# Recognizing a mixed strand-and-aromatic surface on an NlpE N-terminal domain

## The chemical problem

The surface considered here asks a binder to satisfy two kinds of chemistry at once. Part of it is β-strand, where leucine, isoleucine and tyrosine side chains alternate with threonine, serine and charged residues. Beside this lies an aromatic patch of phenylalanine and tryptophan. A binder must cover the greasy parts without stranding the polar ones.

The target is an NlpE N-terminal domain-containing protein from Bacteroidota, and the sequence may be one domain of it. The binder is an 89-residue minibinder that meets the target through two helices, called helix 1 and helix 2. Every structure and every outcome below is computed; none comes from a laboratory measurement.

Target sequence: MKAFFTILILISSMTVFSQVDKSAGDYLRTLKTDNGDLIEYKLTLNEDGTFIFHSYSNIKQAVPPETNTYGKGKWTVENNVISFFADKQKDIDKKNTLDFTNSKARFITKNPRNKTDQIIKTRLQFLQSDIFWMARIEMFKI

Starting binder sequence: NNEEDDEKLLEEALRMQEILKKIMEVLDMFVAELKKQLKDVGDPNSPEGKELKKQIFALLFAEHYIAQIGMKLQKIINELEKKKEERAQ

Backbone model:
């Protein structure tokens, strides 16, 4: 009886680790205009459950033209939905001003059983965020 | 009075953030509609498809420009909330 429950716990833990392994990595979103303005979002999901977000902008008529904005904290994954959390005391400071708590993103990748020639890019699709401009953002794994 | 001025500035910043959020929601609706039209065109490389892509890109850039404003606003909000918390101690 005890061995059966131990095996179930181990199997459940292995499925969680598999989702973390598949989801971890670097994700990018880039917009560049014809006149050379650039906005670039990078999100790094580390296997240890931490994340770093970086927004770089170079908008020539802005003051200053180059800006950098950051966020950090922890992430978890369940059923291909990534949930973000930031501790206000540890994760929010003068550098890391973005609070990703209550942000959720769907991890989307090609199902290995899908034998079609359909191109499915591995990506994150944000579903919600208290950061009003993140709520529907899509970012591609690089 | 600096405390009263800081609280009025925080209230204005939060109101501005709410306005930007509503503008973003409207832009998202336009982007979603144009993407639906692009799907219905069939050939995204047709003249109609290319025009829809240009319109979508222009809206996406406008959204990210608003996001840059939101980032600056959030820095102001964070600073004012920290001052308010320090005064409450």
């Amino acid at each position: 009886m005890k061995a059966f429950f131990t095996i179930l716990i181990l199997i459940s833990s292995m499925t969680v680790f598999s989702q973390v392994d598949k989801s971890a990595g670097d994700y990018l979103r880039t917009l560049k205009t014809d006149n050379g303005d650039l906005i670039e979002y990078k999100l790094t999901l580390n296997e240890d459950g931490t994340f770093i977000f970086h927004s770089y902008s170079n908008i020539k008529q802005a003051v200053p033209p180059e800006t950098n904005t950051y966020g950090k904290g922890k992430w978890t994954v369940e059923n291909n939905v990534i949930s973000f959390f930031a501790d206000k005391q540890k994760d929010i400071d003068k550098k890391n001003t973005l609070d990703f708590t209550n942000s959720k993103a769907r991890f989307i990748t090609k199902n290995p059983r899908n034998k079609t020639d359909q191109i499915i890019k591995t990506r994150l699709q944000f579903l919600q965020s208290d950061i009003f401009w993140m709520a529907r953002i899509e970012m591609f794994k690089i | 009075n600096n405390e009263e001025d800081d609280e009025k500035l925080l209230e204005e910043a939060l109101r501005m953030q709410e306005i930007l959020k509503k503008i973003m929601e409207v832009l998202d609706m336009f982007v979603a509609e144009l993407k639906k039209q692009l799907k219905d065109v069939g050939d995204p490389n047709s003249p109609e498809g290319k025009e829809l892509k240009k319109q979508i890109f222009a809206l996406l850039f406008a959204e990210h420009y608003i996001a840059q404003i939101g980032m600056k606003l959030q820095k102001i909000i964070n600073e004012l909330e920290k001052k308010k918390e320090e005064r409450a101690q």

In the starting model, binder residues Phe57, Phe61 and His64 cover the target strands around Leu31, Ile39 and Tyr41. Binder residues Gln17, Leu20, Lys21, Met24 and Ile66 gather around the target's Phe132. All substitutions are in the binder, and each trial alters the incumbent, the best design so far.

## From Phe132 to Thr97

Trial 1 combines Gln17Phe on helix 1 with Ile66Phe, Lys75Arg and Asn78Asp on helix 2. Predicted affinity decreases sharply, and the incumbent stays. Before the change, Gln17 and Ile66 touch the target's Phe132, Lys75 lies against Thr97, and Asn78 hydrogen-bonds to the backbone of Thr97. Afterwards the model offers no reliable placement for any of the four. They change together, so the trial cannot say which is responsible.

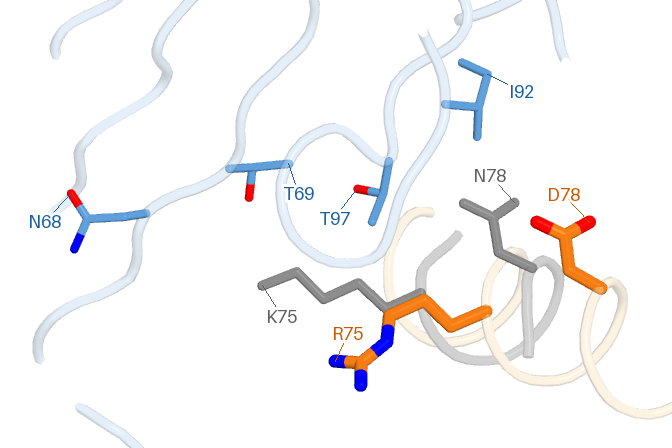
Close-up of Lys75Arg and Asn78Asp with target residues Asn68, Thr69, Ile92 and Thr97, showing old side chains in gray, new ones in orange and the target's residues in blue. Dashes in these pictures mark polar contacts in a single prediction; the discussion ignores those that don't recur across predictions.

Trial 2 makes one substitution, Met71Asp, in helix 2. It is predicted to destabilize the complex severely, so Met71 is kept. That methionine nestles among the target's Tyr41, Ser55, Thr69 and Trp133, whereas Asp71 has no dependable modelled position. A likely reason is that a small, negatively charged side chain cannot replace a long, nonpolar one beside these aromatic rings.

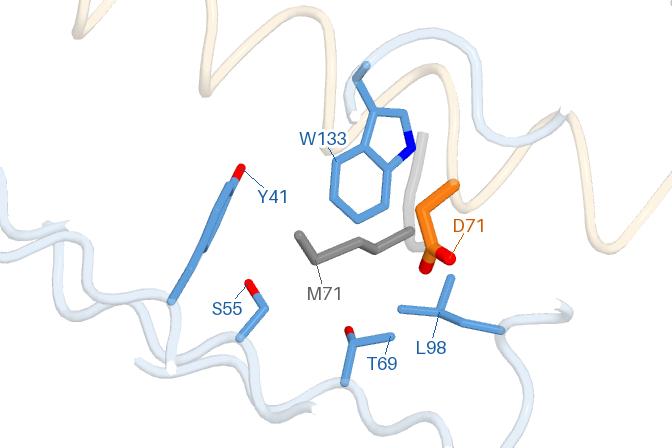
Close-up of Met71Asp with target residues Tyr41, Ser55, Thr69, Leu98 and Trp133.

## The middle of helix 2

Trial 3 tests Tyr65Leu. The variant scores above the incumbent in the predictions and replaces it. Both side chains contact the target's Ile59. Elsewhere, binder His64 gains a contact with the target's Ile137, while binder Phe61 loses one with Asp37. Leucine is smaller and wholly nonpolar, which may suit an isoleucine neighbor, though the contacts alone do not settle the matter.

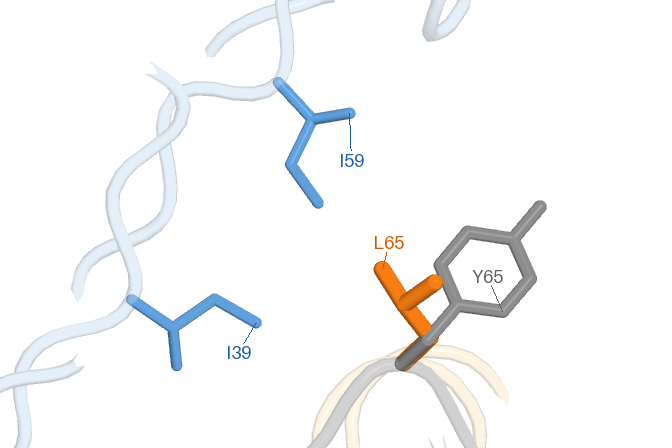
Close-up of Tyr65Leu with target residues Ile39 and Ile59.

Trial 4 introduces Gly70Ser. It is predicted to stabilize the complex, and Ser70 is carried forward. Gly70 makes only marginal contact with the target's Phe132 and Trp133; Ser70 rests against Phe132. Binder Phe61 regains Asp37, and binder Lys75 reaches Thr69 and the backbone of Asn68, while binder Gln17 loses Phe132. Presumably the added side chain helps by filling space that glycine leaves empty.

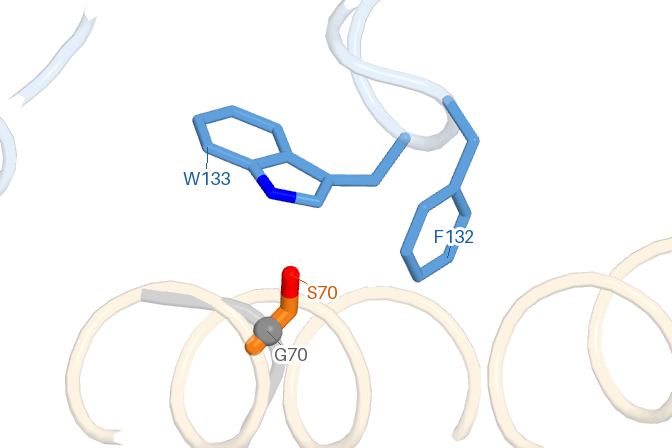
Close-up of Gly70Ser with target residues Phe132 and Trp133.

## The strand face and its borders

Trial 5 joins Asn1Ser in the N-terminal loop, Met24Phe on helix 1, and Phe57Leu and Leu65Arg on helix 2. Predicted affinity increases, and all four substitutions enter the incumbent. Phe24 keeps Met24's contacts with the target's Phe132 and Trp133. Leu57 retains Leu31 and Thr33 but gives up Lys32. Arg65 leaves Ile59, and residue 1 touches nothing steadily before or after. Binder His64 exchanges contacts with Arg29 and Leu31 for a hydrogen bond to Ser57, and binder Leu60 now meets Leu31. The gain belongs to the group; no single member can claim it.

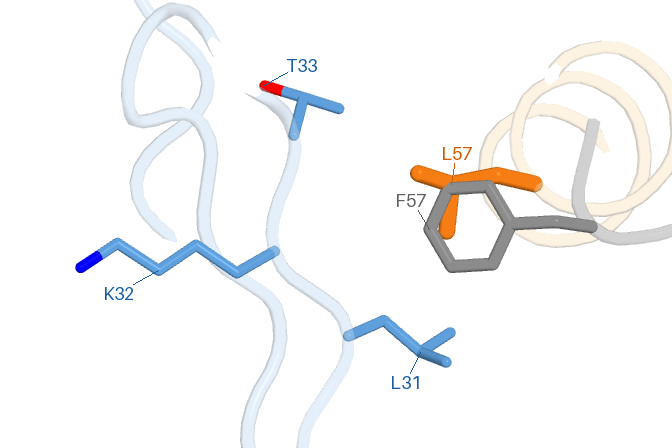
Close-up of Phe57Leu with target residues Leu31, Lys32 and Thr33.

Trial 6 places Leu60Gln on helix 2. Its computed score is level with the incumbent's, which is retained. Gln60 still lies against the target's Leu31. The glutamine is polar yet long enough to preserve that contact, which may be why little changes.

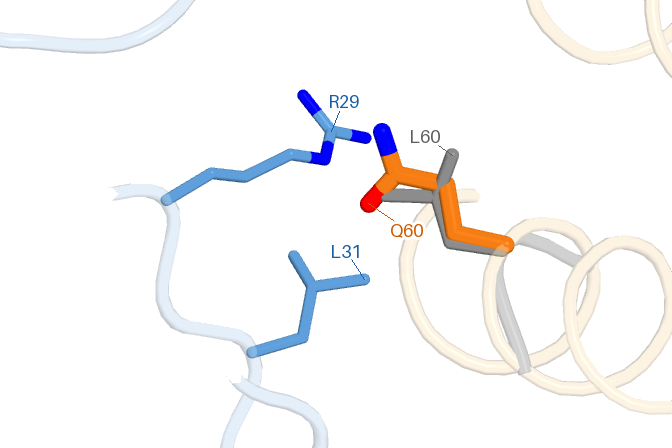
Close-up of Leu60Gln with target residues Arg29 and Leu31.

Trial 7 considers Lys75Asp, further along helix 2. The predictions show no meaningful difference, and Lys75 remains. Lysine contacts the target's Thr97, while the shorter aspartate hardly reaches it. Even a reversal of charge is tolerated in the model, suggesting that this contact contributes little.

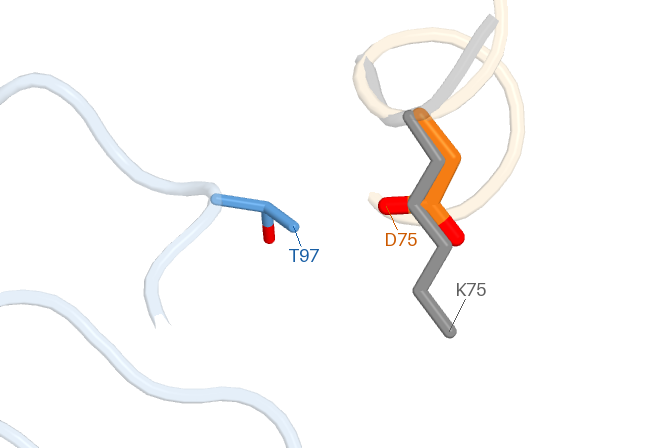
Close-up of Lys75Asp with target residue Thr97.

## Phe132, Leu31 and Arg29

Trial 8 changes helix 1 through Leu20Val. Predicted affinity holds steady, and the incumbent stands. Valine keeps the contact with the target's Phe132, although binder Ile66 loses its own contact there. The smaller nonpolar side chain apparently still serves.

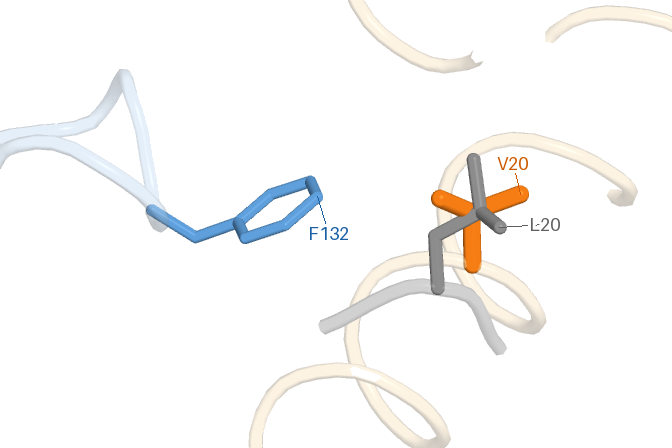
Close-up of Leu20Val with target residue Phe132.

Trial 9 returns to the same position with Leu20Ser. Again the variant is predicted to bind about as well as the incumbent, without displacing it. Ser20 stays in contact with the target's Phe132, and binder Ser70 gains a hydrogen bond to Trp133. That new bond may offset the loss of nonpolar surface, but the contacts do not prove it.

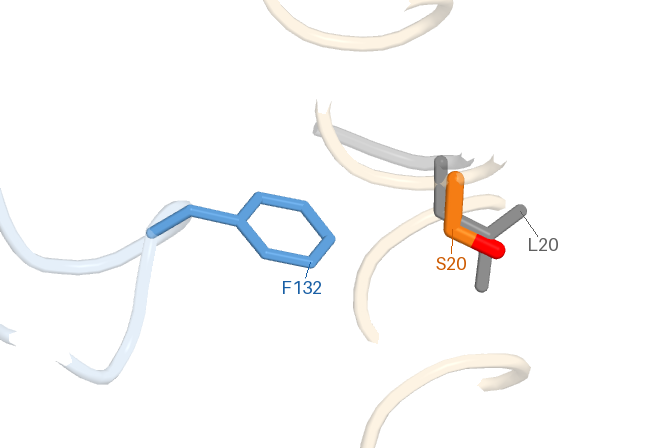
Close-up of Leu20Ser with target residue Phe132.

Trial 10 puts a negative charge on helix 2 with Leu60Glu. The complex is predicted to be neither more nor less stable, so Leu60 persists. Glu60 maintains contact with the target's Leu31 and adds a salt bridge to Arg29. Opposite charges attract, yet any benefit may be canceled by the cost of removing water from both groups.

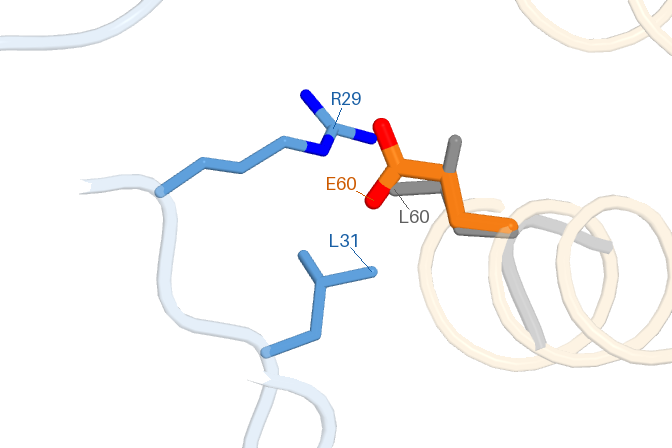
Close-up of Leu60Glu with target residues Arg29 and Leu31.

Trial 11 examines Lys21Arg on helix 1. It scores on a par with the incumbent in the model, and Lys21 is kept. Either side chain rests on the target's Phe132. Both are long and positively charged, so a similar result is unsurprising.

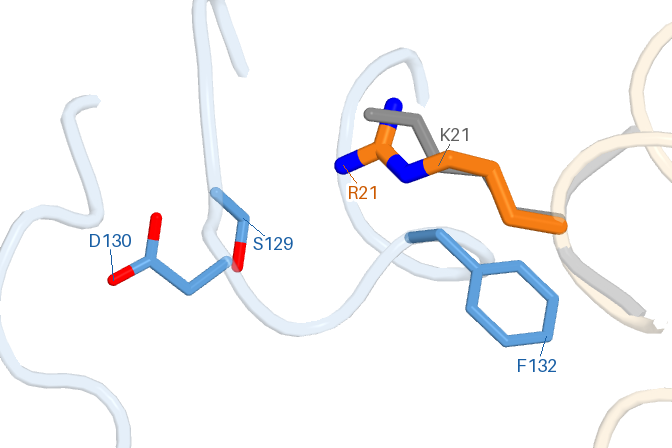
Close-up of Lys21Arg with target residues Ser129, Asp130 and Phe132.

## The margin near Val63 and Thr97

Trial 12 shortens a helix 2 side chain through Lys72Ser. Predicted affinity barely moves, and the incumbent continues. Lys72 only grazes the target's Val63, and Ser72 has no steady contact at all. With so little to lose, the position appears peripheral.

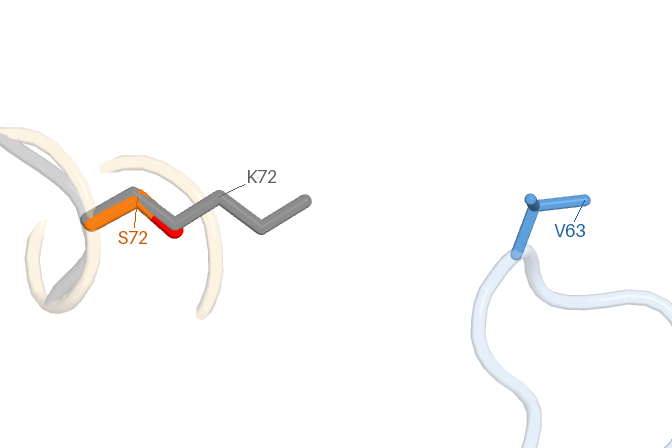
Close-up of Lys72Ser with target residue Val63.

Trial 13 tries Gln74Thr, also on helix 2. The computed result matches the incumbent's, and Gln74 stays. Both side chains come only fleetingly near the target's Thr97, consistent with a small role for this residue.

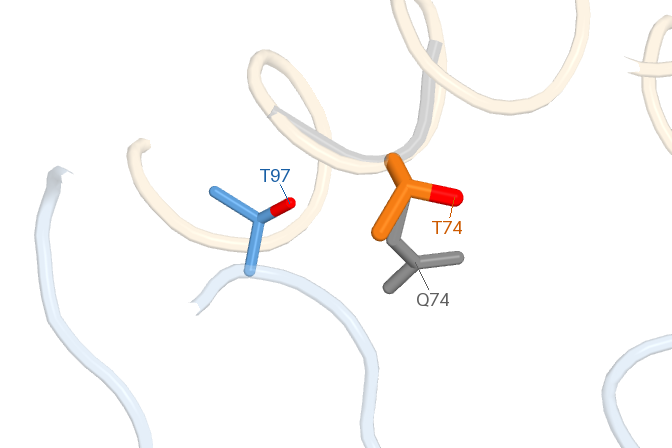
Close-up of Gln74Thr with target residue Thr97.

## The aromatic patch from both helices

Trial 14 combines Phe24Met and Asp28Asn on helix 1 with Ala62Lys and Ile66Val on helix 2. Together they leave predicted affinity essentially unchanged, and none is adopted. Met24 still contacts the target's Phe132 and Trp133, and Val66 still contacts Phe132. Positions 28 and 62 have no steady partner in either model. Binder Ser70 gains a hydrogen bond to Trp133. The preserved contacts fit the result, though opposing individual effects could be hidden.

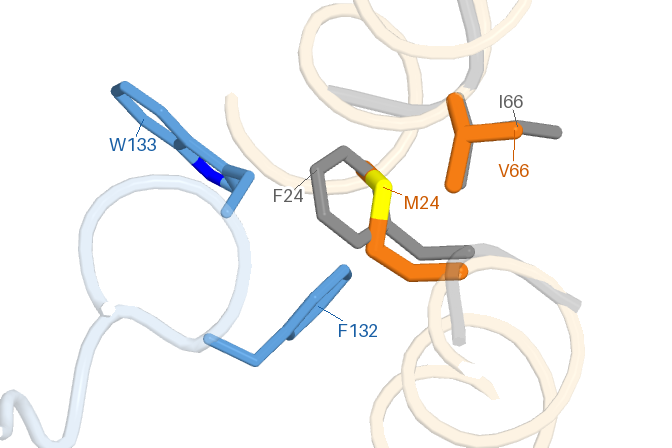
Close-up of Phe24Met and Ile66Val with target residues Phe132 and Trp133.

Trial 15 substitutes Lys21Ile on helix 1. The variant neither gains nor loses noticeably in the predictions, and the incumbent keeps its lysine. Ile21 also contacts the target's Phe132. Charge therefore seems unnecessary here, as long as some side chain covers the ring.

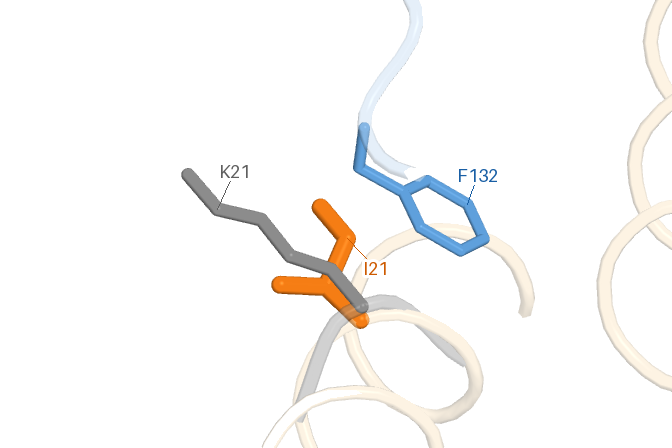
Close-up of Lys21Ile with target residue Phe132.

## The strand face from Leu31 to Tyr41

Trial 16 alters helix 2 at four places: Leu57Val, Leu60Pro, His64Met and Ala67Ser. The set scores below the incumbent in the model and is set aside. Val57 loses the target's Leu31 and Thr33, and Pro60 scarcely meets Leu31. Met64 touches Leu31, Ile39 and Tyr41 but gives up His64's hydrogen bonds to Tyr41 and Ser57. Ser67 keeps Trp133 and gains a hydrogen bond to Tyr41. New contacts also arise from binder Arg65 to Ile59, Ser70 to Trp133 and Met71 to Tyr41. Proline tends to disrupt helices, a plausible contributor, but the trial does not isolate it.

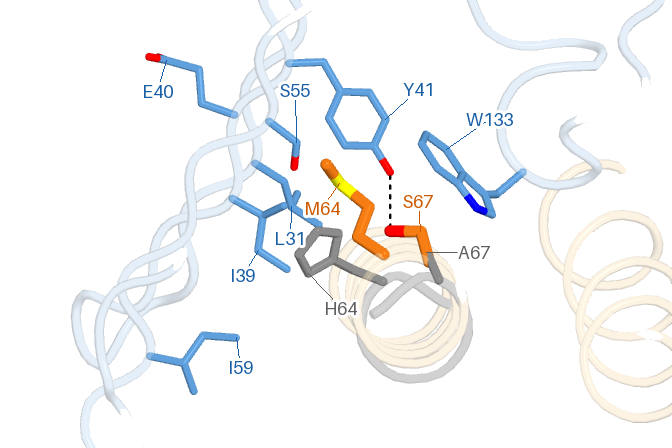
Close-up of His64Met and Ala67Ser with target residues Leu31, Ile39, Glu40, Tyr41, Ser55, Ile59 and Trp133.

Trial 17 unites Lys21Thr on helix 1 with Leu57Phe, Gln74Ser and Glu81Trp on helix 2. This group is predicted to destabilize the complex, and the incumbent is unchanged. Thr21 keeps the target's Phe132, and Phe57 adds Lys32 to Leu31 and Thr33. Ser74 and Trp81 lose the slight contacts their predecessors make with Thr97 and Lys88. Binder His64 turns from Ser57 toward Arg29 and Leu31, Leu60 loses Leu31, and Arg65 gains Ile59. The larger contact at position 57 evidently does not rescue the set, and the cause remains unresolved.

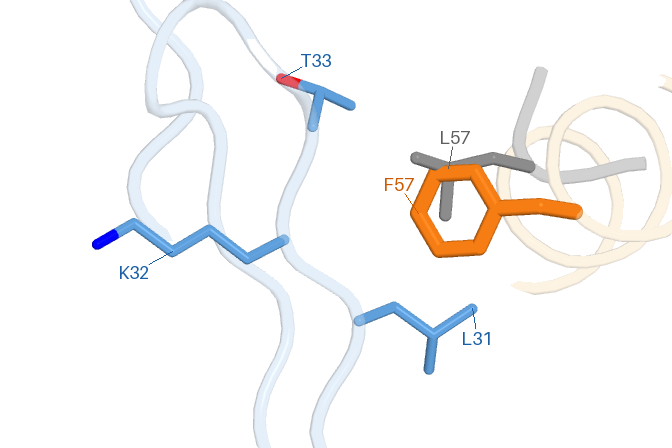
Close-up of Leu57Phe with target residues Leu31, Lys32 and Thr33.

## Helix 1 beside Phe132

Trial 18 brings together Glu12Arg, Leu14Lys and Gln17Met on helix 1 and Ile66Val on helix 2. Predicted affinity is much the same, and the incumbent is retained. Met17 contacts the target's Phe132 more fully than Gln17, while Val66 preserves Ile66's contact. Residues 12 and 14 have no steady target contact before or after, and binder Ser70 gains a hydrogen bond to Trp133. More contact with Phe132 does not translate into a better score here.

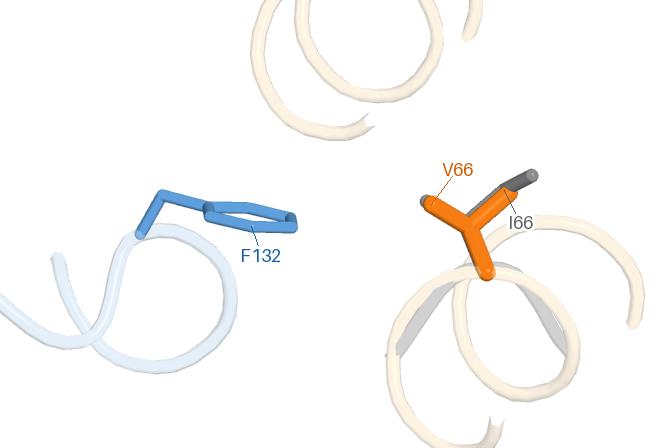
Close-up of Ile66Val with target residue Phe132.

## The resulting complex

The best design overall is the one formed in trial 5. Relative to the start it carries Asn1Ser, Met24Phe, Phe57Leu, Tyr65Arg and Gly70Ser, and its predicted affinity is far higher. The model places its interface with confidence.

Final binder sequence: SNEEDDEKLLEEALRMQEILKKIFEVLDMFVAELKKQLKDVGDPNSPEGKELKKQILALLFAEHRIAQISMKLQKIINELEKKKEERAQ

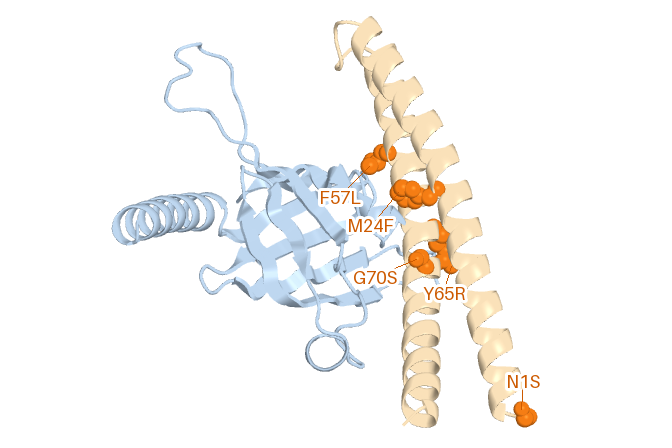
The whole final complex, with the target in pale blue, the binder in pale orange and the side chains that differ from the start as orange spheres.

## What this target wants from a binder

The predictions favor a nonpolar center on helix 2. Met71 gives the clearest lesson: it lies near the target's Trp133 and strand residues, and aspartate there is severely unfavorable. Phe61 spans Leu31 to Ile59 in the final model, but it is never varied, so its importance is inferred from contacts alone. At position 57, leucine belongs to the best design, while valine and phenylalanine each appear only in weaker groups, leaving its preference suggestive.

Beside this center, the strands offer polar partners. His64 and Gln68 hydrogen-bond to them in the final model, and keeping such groups seems prudent, though no trial tests either alone. At position 70, a small serine is favored over glycine. At position 65, leucine improves on tyrosine, and arginine is acceptable within the best design.

The target's Phe132 needs covering but is undemanding about how. Leucine, valine and serine perform alike at position 20, as do lysine, arginine and isoleucine at position 21. Position 24 accepts phenylalanine or methionine, and position 66 isoleucine or valine, though the evidence for both comes from grouped substitutions. Positions 60, 72, 74 and 75 also tolerate marked changes, making them reasonable places to adjust other properties.

What the predictions advise against most firmly is a negative charge at position 71. Proline at position 60 and the combined changes at 17, 66, 75 and 78 also call for caution, although their individual effects remain unknown.